# A nanobody against a *Chryseobacterium* protein

The target is the carboxypeptidase regulatory-like domain-containing protein of *Chryseobacterium arthrosphaerae*.

Target sequence: MKSIKILFIVLSLLPFHDLTGQILKGKITDEKTAKPLAGALITFKRVDDNVTGKISANDKGVYQLPESFEKGNYEFEISLKGYKTKSFCVLFRKDTVLDIPMALNVDEKKFD

Starting nanobody, numbered sequentially along the chain: EVQLVESGGGLVQAGGSLRLSCVASGIEFIIYDMAWYRQPPGNERDWVATIKYASTNYADSVKGRFTVSRDNAKNTLYLQMNSLEPEDTATYYCWDDFFRIWGQGTLVTVSS

All structures and effects described here are predictions from a structural model, and none has been verified by experiment.

## CDR2 and CDR1

When Y53F was modeled, the complex was about as stable as with the starting design, which remained the running best. In CDR2, Y53 had rested against target V47, N73 and C89, and phenylalanine did the same. The tyrosine hydroxyl therefore seemed dispensable.

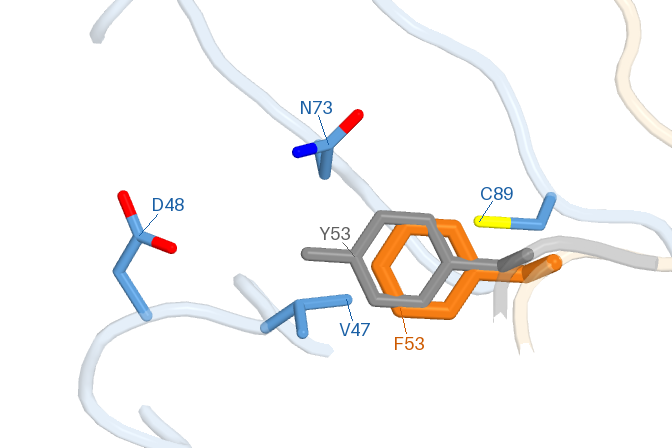
Y53F near target V47, N73 and C89, with the old side chain in gray, the new one in orange and target residues in blue. These views use one predicted model apiece and draw its polar contacts as dashes; the text follows the consensus of the predictions, so the two can differ.

My read on the prediction for I30V+Y32H was a probable loss in affinity. These CDR1 residues had gripped a target strand, I30 through a backbone hydrogen bond to L91, and Y32 through one to C89 plus a hydrogen bond to N73. In the mutant the pose shifted: V30 lay against target F88 and L98, H32 made no lasting contact, and binder F29 and I31 took over the backbone bonds. Binder E28 also lost its salt bridge to target K94. Neither change could be blamed individually.

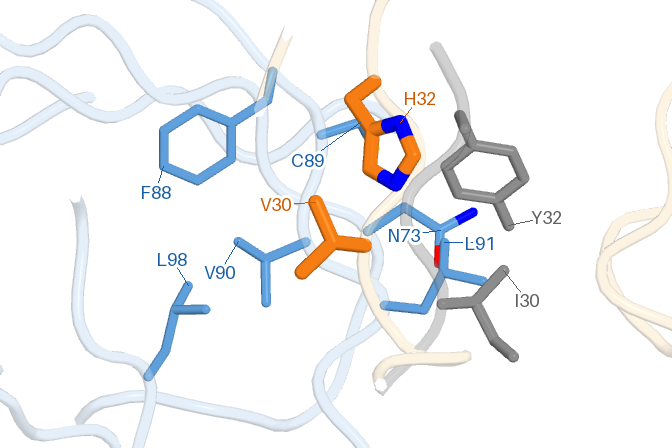
I30V+Y32H beside target N73, F88, C89, L91 and L98.

Against the running best, D33R+Y53R was predicted to make a far poorer binder. D33 in CDR1 had only grazed target S87, F88 and C89, and R33 found no stable partner. R53 formed a salt bridge with target E75 but left V47 and N73. As the pose moved, the bonds from binder I30 to target L91 and binder Y32 to target N73 broke, apparently costing more than the new charge pair repaid.

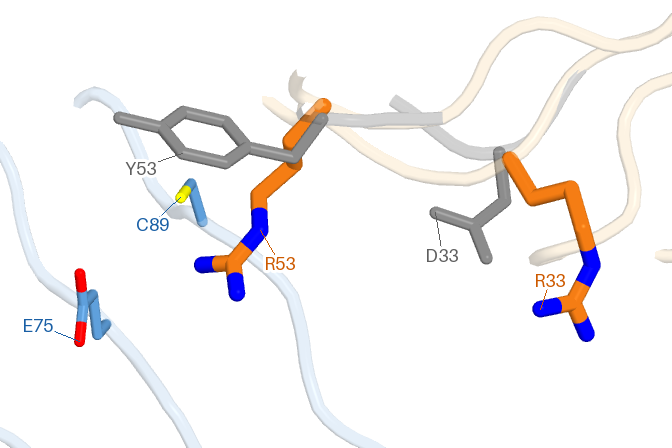
D33R+Y53R near target E75 and C89, with the earlier binder overlaid on the mutant's pose.

Y53N gave a much worse binder in the model. The mutant could not be placed on the target with confidence, so its contacts are unknown. Since phenylalanine had been tolerated, the likely problem was replacing a broad ring over target V47 and C89 with a small polar group.

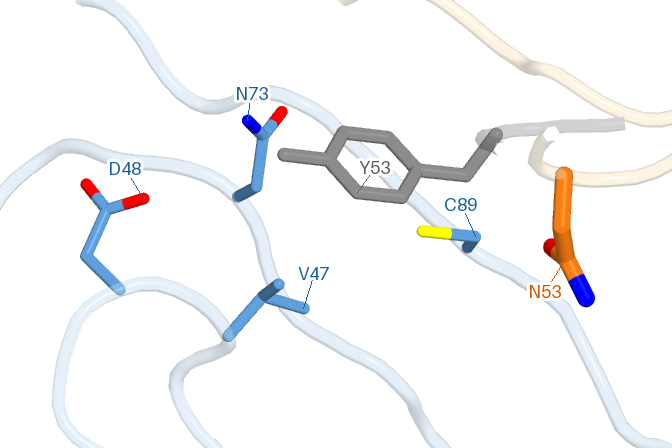
Y53N, shown with target V47, N73 and C89.

## The CDR1 and CDR3 contacts

The binder carrying F29V+R100I underperformed the running best in predicted binding. In CDR1, F29 had covered target V90, F92, T96 and L98, and the smaller valine no longer reached F92. In CDR3, R100 traded its salt bridge with target E31 for isoleucine packing against target E31 and P101. Binder D97 gained a backbone hydrogen bond to target K86, while binder F98 lost touch with target P101. Either change could have caused the decline.

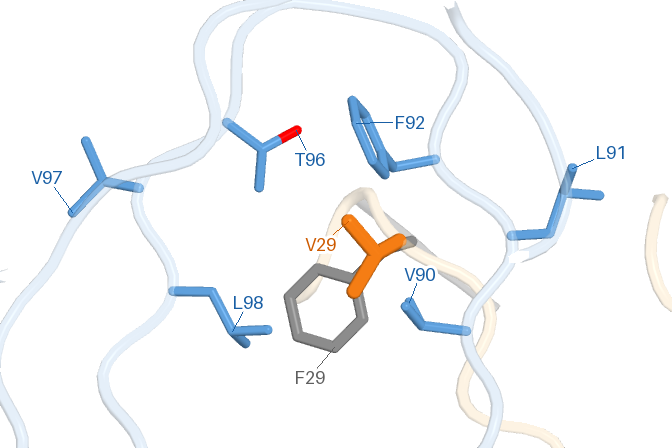
F29V beside target V90, F92, T96 and L98.

When E28D+I30L was modeled, the stability of the complex was essentially unaffected, and the starting design stayed in place. D28 preserved the salt bridge to target K94, and L30 kept both the backbone bond and the packing with target L91. Each change conserved its side chain's character, which probably sufficed in this pose, although binder F29 slipped off target F92.

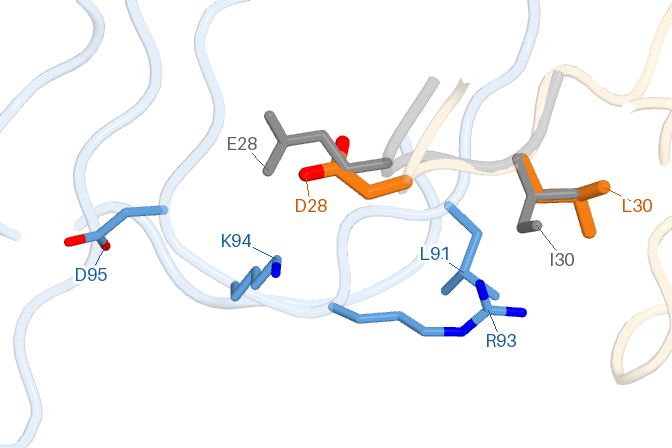
E28D+I30L near target L91 and K94.

For R100Y, I read the prediction as a probable gain in affinity, and this mutant became the running best. Arginine had offered only the salt bridge to target E31. Tyrosine nestled among target E31, K86, P101, M102 and A103, hydrogen bonding to K86 and to the backbone of A103. A rigid ring with a polar tip plausibly suited this partly greasy, partly polar site.

The pose shifted too. Binder F29 now made the backbone bond to target L91, binder I30 moved onto target V90 and L98, and binder E28 let go of target K94. The following mutants all started with this new arrangement.

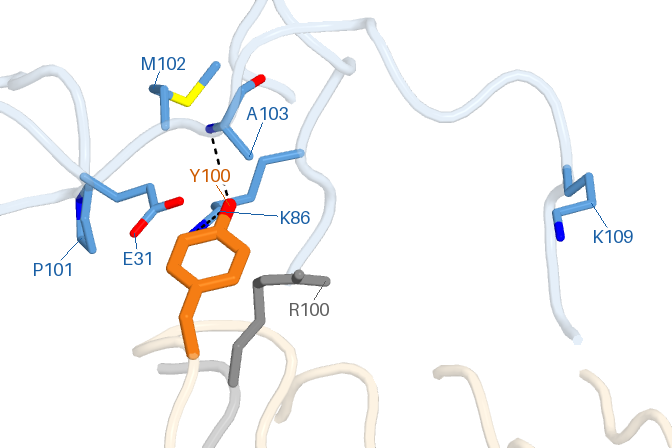
R100Y among target E31, K86, P101, M102 and A103.

Compared with the running best, I31V+Y53N was expected to bind more weakly. In CDR1, V31 kept the isoleucine's backbone bond to target C89 and its contact with target L91. Y53 had leaned on target C89, which asparagine only brushed. That echoed the earlier Y53N result, though the smaller valine may also have contributed.

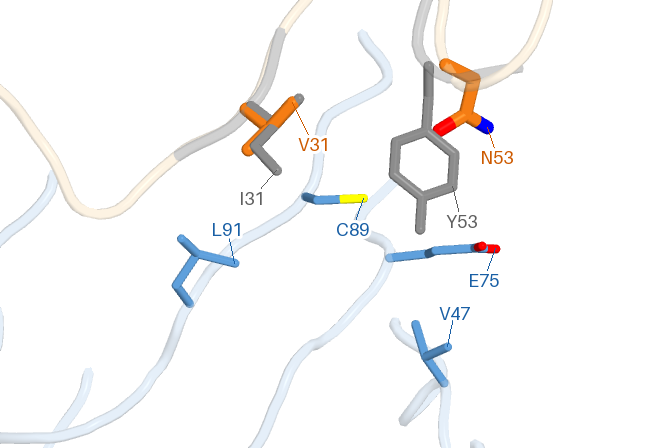
I31V+Y53N near target V47, E75, C89 and L91.

F98Y made a far worse binder by prediction. In CDR3, F98 had sat among target K86, F88, L98, I100 and P101, with a backbone hydrogen bond to K86. Tyrosine kept all of this and added a hydrogen bond to the backbone of target D99. However, the pose shifted, and binder F29 and I30 lost their recently acquired contacts. Fitting a hydroxyl into this largely hydrophobic pocket may have displaced the binder, so an extra hydrogen bond was no guarantee of improvement.

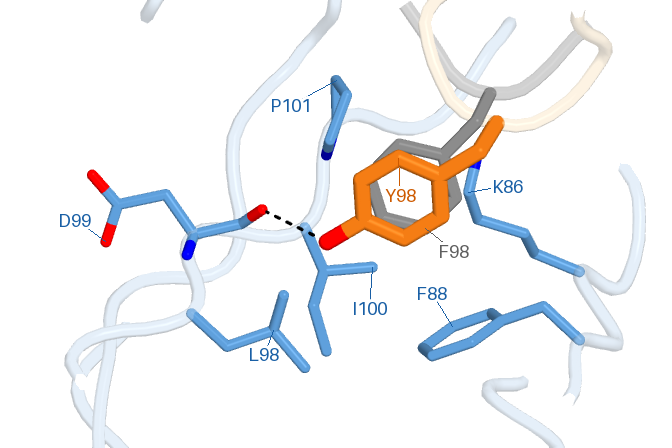
F98Y among target K86, F88, L98, D99, I100 and P101.

## CDR1 along the target strand

With E28D alone, the binder fell far short of the running best in modeled binding. E28 had been just skimming target L91, whereas D28 restored the salt bridge to target K94. CDR1 slid back toward its starting arrangement, with binder I30 replacing F29 as backbone partner to target L91. The same change had been tolerated alongside I30L in the original pose, so the cost here probably came from the rearrangement more than from aspartate itself.

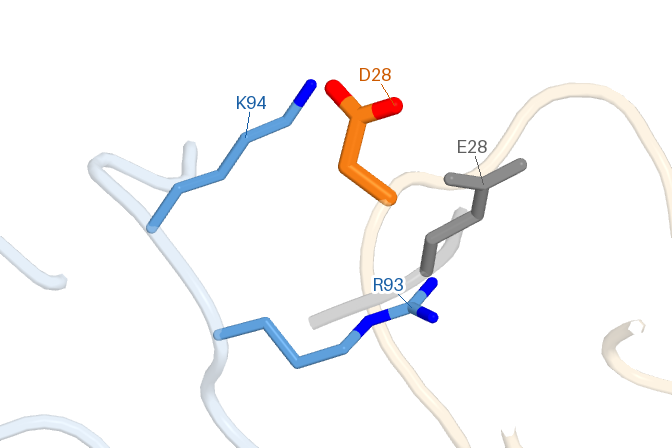
E28D near target R93 and K94, with the earlier binder overlaid on the mutant's pose.

Modeling I31L destabilized the complex. Leucine retained the backbone bond to target C89 and the contact with target L91, and binder Y53 even gained contact with target V47. These contacts did not explain the loss. Isoleucine's branching near the backbone favors strand conformations, which may have mattered here.

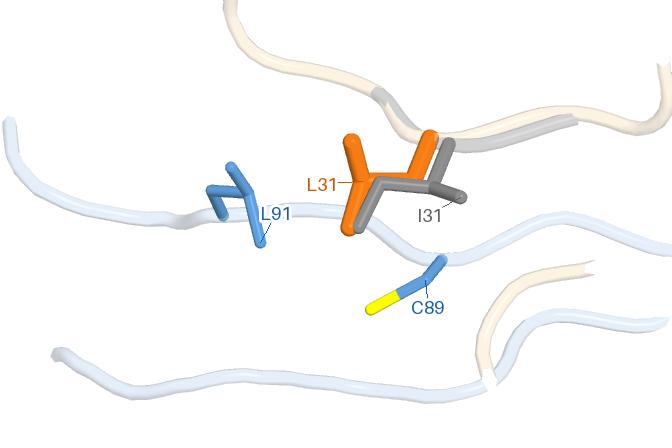
I31L beside target C89 and L91.

I took the prediction for E28T as a probable drop in affinity. Glutamate's faint contact with target L91 disappeared, and threonine made no consistent contact in its place. So small a difference hardly accounted for the outcome.

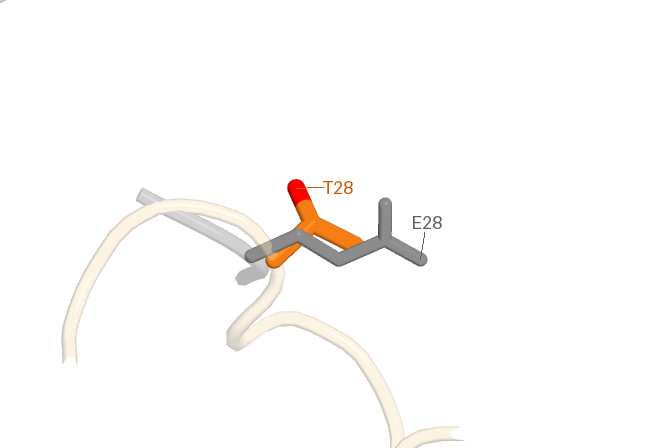
E28T, with no target residue near enough to be drawn.

## The CDR3 site and the CDR2 edge

Relative to the running best, Y100H was predicted to leave a much poorer binder. Histidine hydrogen bonded to target E31 but gave up the tyrosine's packing and its bonds to target K86 and A103. The smaller ring was probably unable to span the site. CDR1 again drifted toward its original contacts, including the salt bridge from binder E28 to target K94.

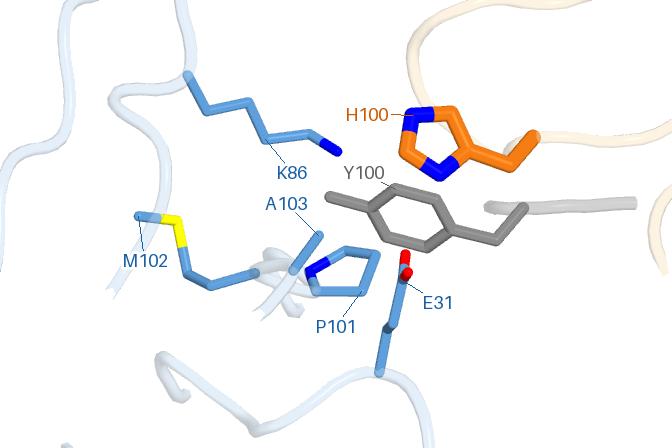
Y100H near target E31, K86, P101, M102 and A103.

E28D+A54R produced a better binder in the model, and both changes were carried into the new running best. A54 in CDR2 had made no lasting contact, but the long arginine reached target E75 and formed a salt bridge. D28 merely grazed target L91, as E28 had, and this time the pose held. Since E28D alone had done badly on the same background, R54 was the likely source of the gain, although it was never tried alone.

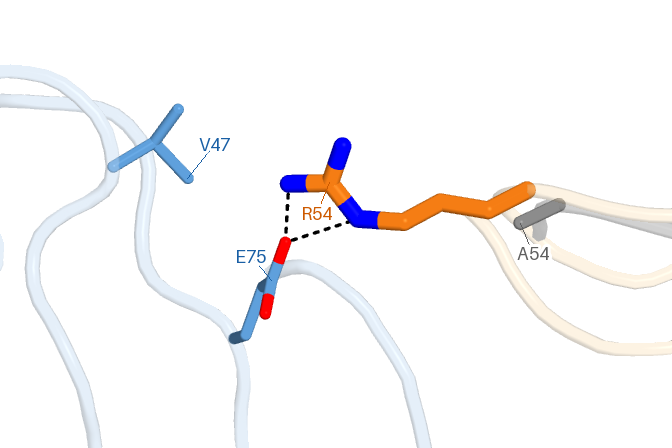
A54R near target V47 and E75.

## The CDR1 side chains

The binder carrying Y32R outperformed the running best in predicted binding and replaced it. Y32 had been well engaged in the starting pose, but by now it only brushed target F88, and arginine did no more. The contacts left this gain unexplained.

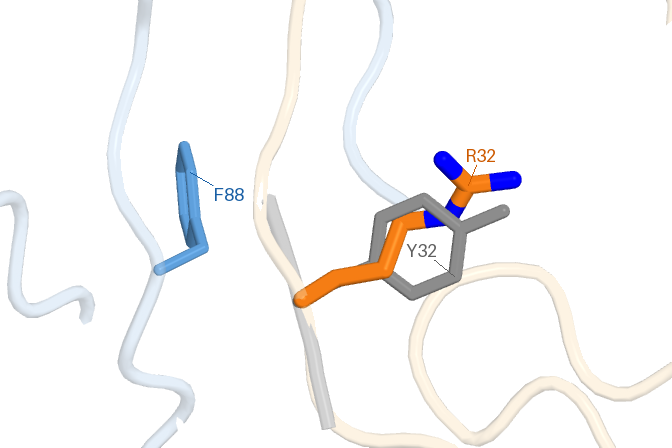
Y32R beside target F88.

When F29N was modeled, the complex was about equally stable, and F29 was retained. Phenylalanine had lain against target T96 and L98, whereas asparagine hydrogen bonded to T96 and touched L91. Both kept the backbone bond to target L91. In this pose, a polar contact apparently could stand in for the ring's packing.

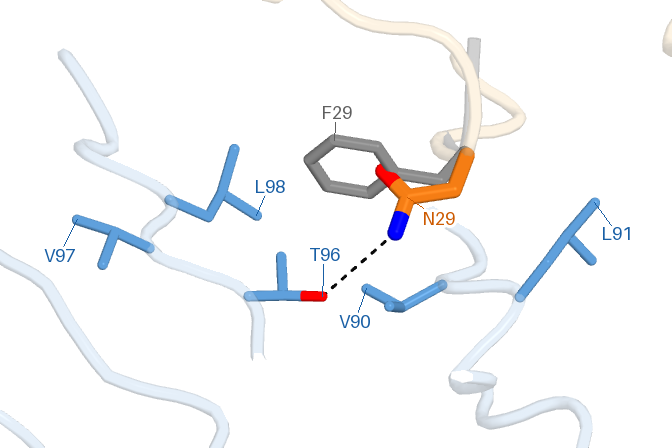
F29N near target L91, T96 and L98.

## CDR3 and the hydrophobic face

My reading of the model for W95M+Y100K was a probable large loss in affinity. At the base of CDR3, W95 had lightly touched target F111, and methionine lost even that. K100 touched only target E31, abandoning the tyrosine's wider packing and hydrogen bonds. This resembled Y100H and suggested that the tyrosine was missed, but a cost from W95M could not be excluded.

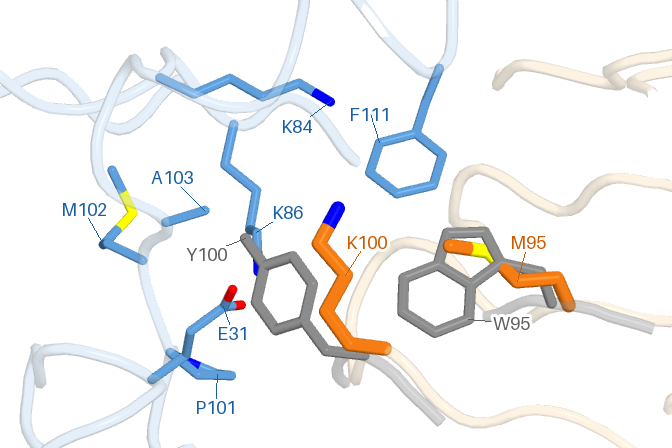
W95M+Y100K near target E31, K86, P101, A103 and F111.

Against the running best, F98L was predicted to bind far more weakly. Leucine kept the backbone bond to target K86 and still touched target F88 and I100, but no longer reached target L98 or P101. Binder F99 picked up target L98, while binder F29 lost it and binder I31 lost its packing against target C89. Together with F98Y, this suggested a pocket closely matched to phenylalanine.

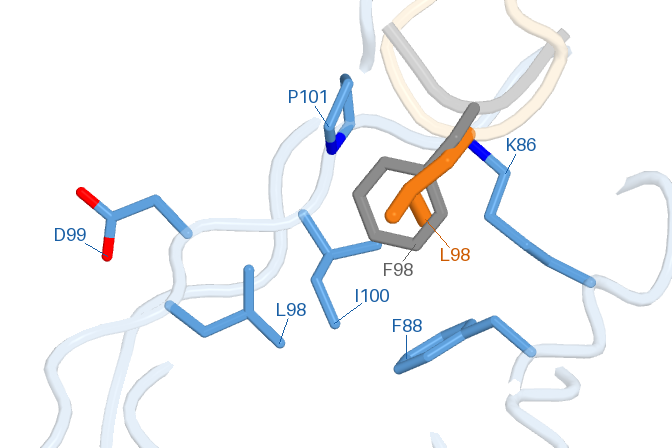
F98L among target K86, F88, L98, I100 and P101.

I30M+Y53F yielded a worse predicted binder and was not kept. M30 touched target F88 and L98 as isoleucine had, and F53 touched target E75 and C89 as tyrosine had, so the contacts offered no explanation. Methionine's flexibility was a possible cost. Y53F had been neutral earlier, but in a different pose, so it could not be cleared.

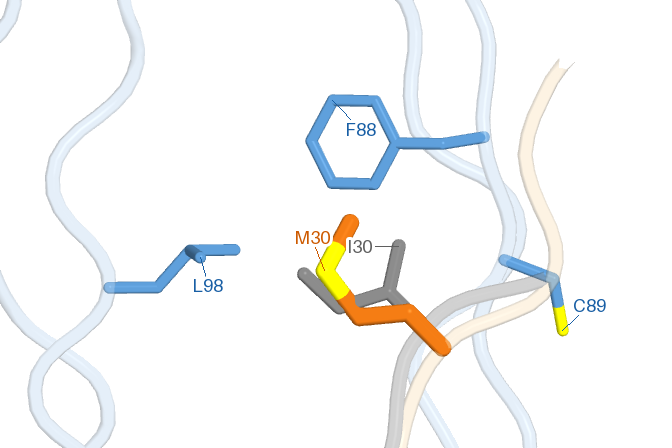
I30M near target F88, C89 and L98.

## The whole interface

The best design overall carried E28D+Y32R+A54R+R100Y. It was predicted to bind far better than the starting nanobody, and its interface was modeled with confidence.

Final sequence: EVQLVESGGGLVQAGGSLRLSCVASGIDFIIRDMAWYRQPPGNERDWVATIKYRSTNYADSVKGRFTVSRDNAKNTLYLQMNSLEPEDTATYYCWDDFFYIWGQGTLVTVSS

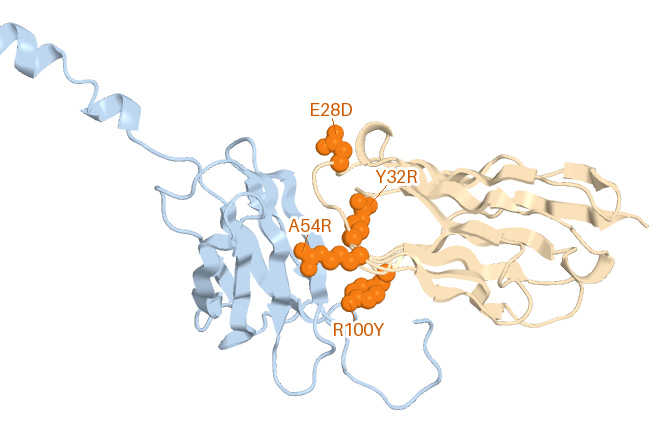
The final complex, with the target in pale blue, the binder in pale orange and the side chains that differ from the start as orange spheres.

The predictions favored two aromatic anchors in CDR3. Binder position 98 wanted phenylalanine, in the pocket formed by target K86, F88, L98, I100 and P101. Position 100 wanted tyrosine, whose ring could lie against target P101 and M102 while the residue hydrogen bonded to target K86 and A103.

In CDR1, they favored backbone pairing of binder residues 29 and 31 with target L91 and C89. Isoleucine did best at 31 and, in the final pose, at 30, where it met target F88 and L98. Position 29 accepted phenylalanine or asparagine, and arginine was preferred to tyrosine at 32 for unclear reasons.

In CDR2, they favored an aromatic ring at 53 over target C89, and probably arginine at 54 to pair with target E75, despite the like charge of target K45 nearby. Framework residues Y37 and W47 also rested against target F111, though neither was varied.

The predictions argued against a smaller or hydroxyl-bearing residue at binder position 98, histidine at 100 and asparagine at 53. They also argued against pursuing a salt bridge or hydrogen bond at the expense of the pose: once Y100 was in place, every mutant that drew CDR1 back toward its starting contacts was predicted to bind much more weakly.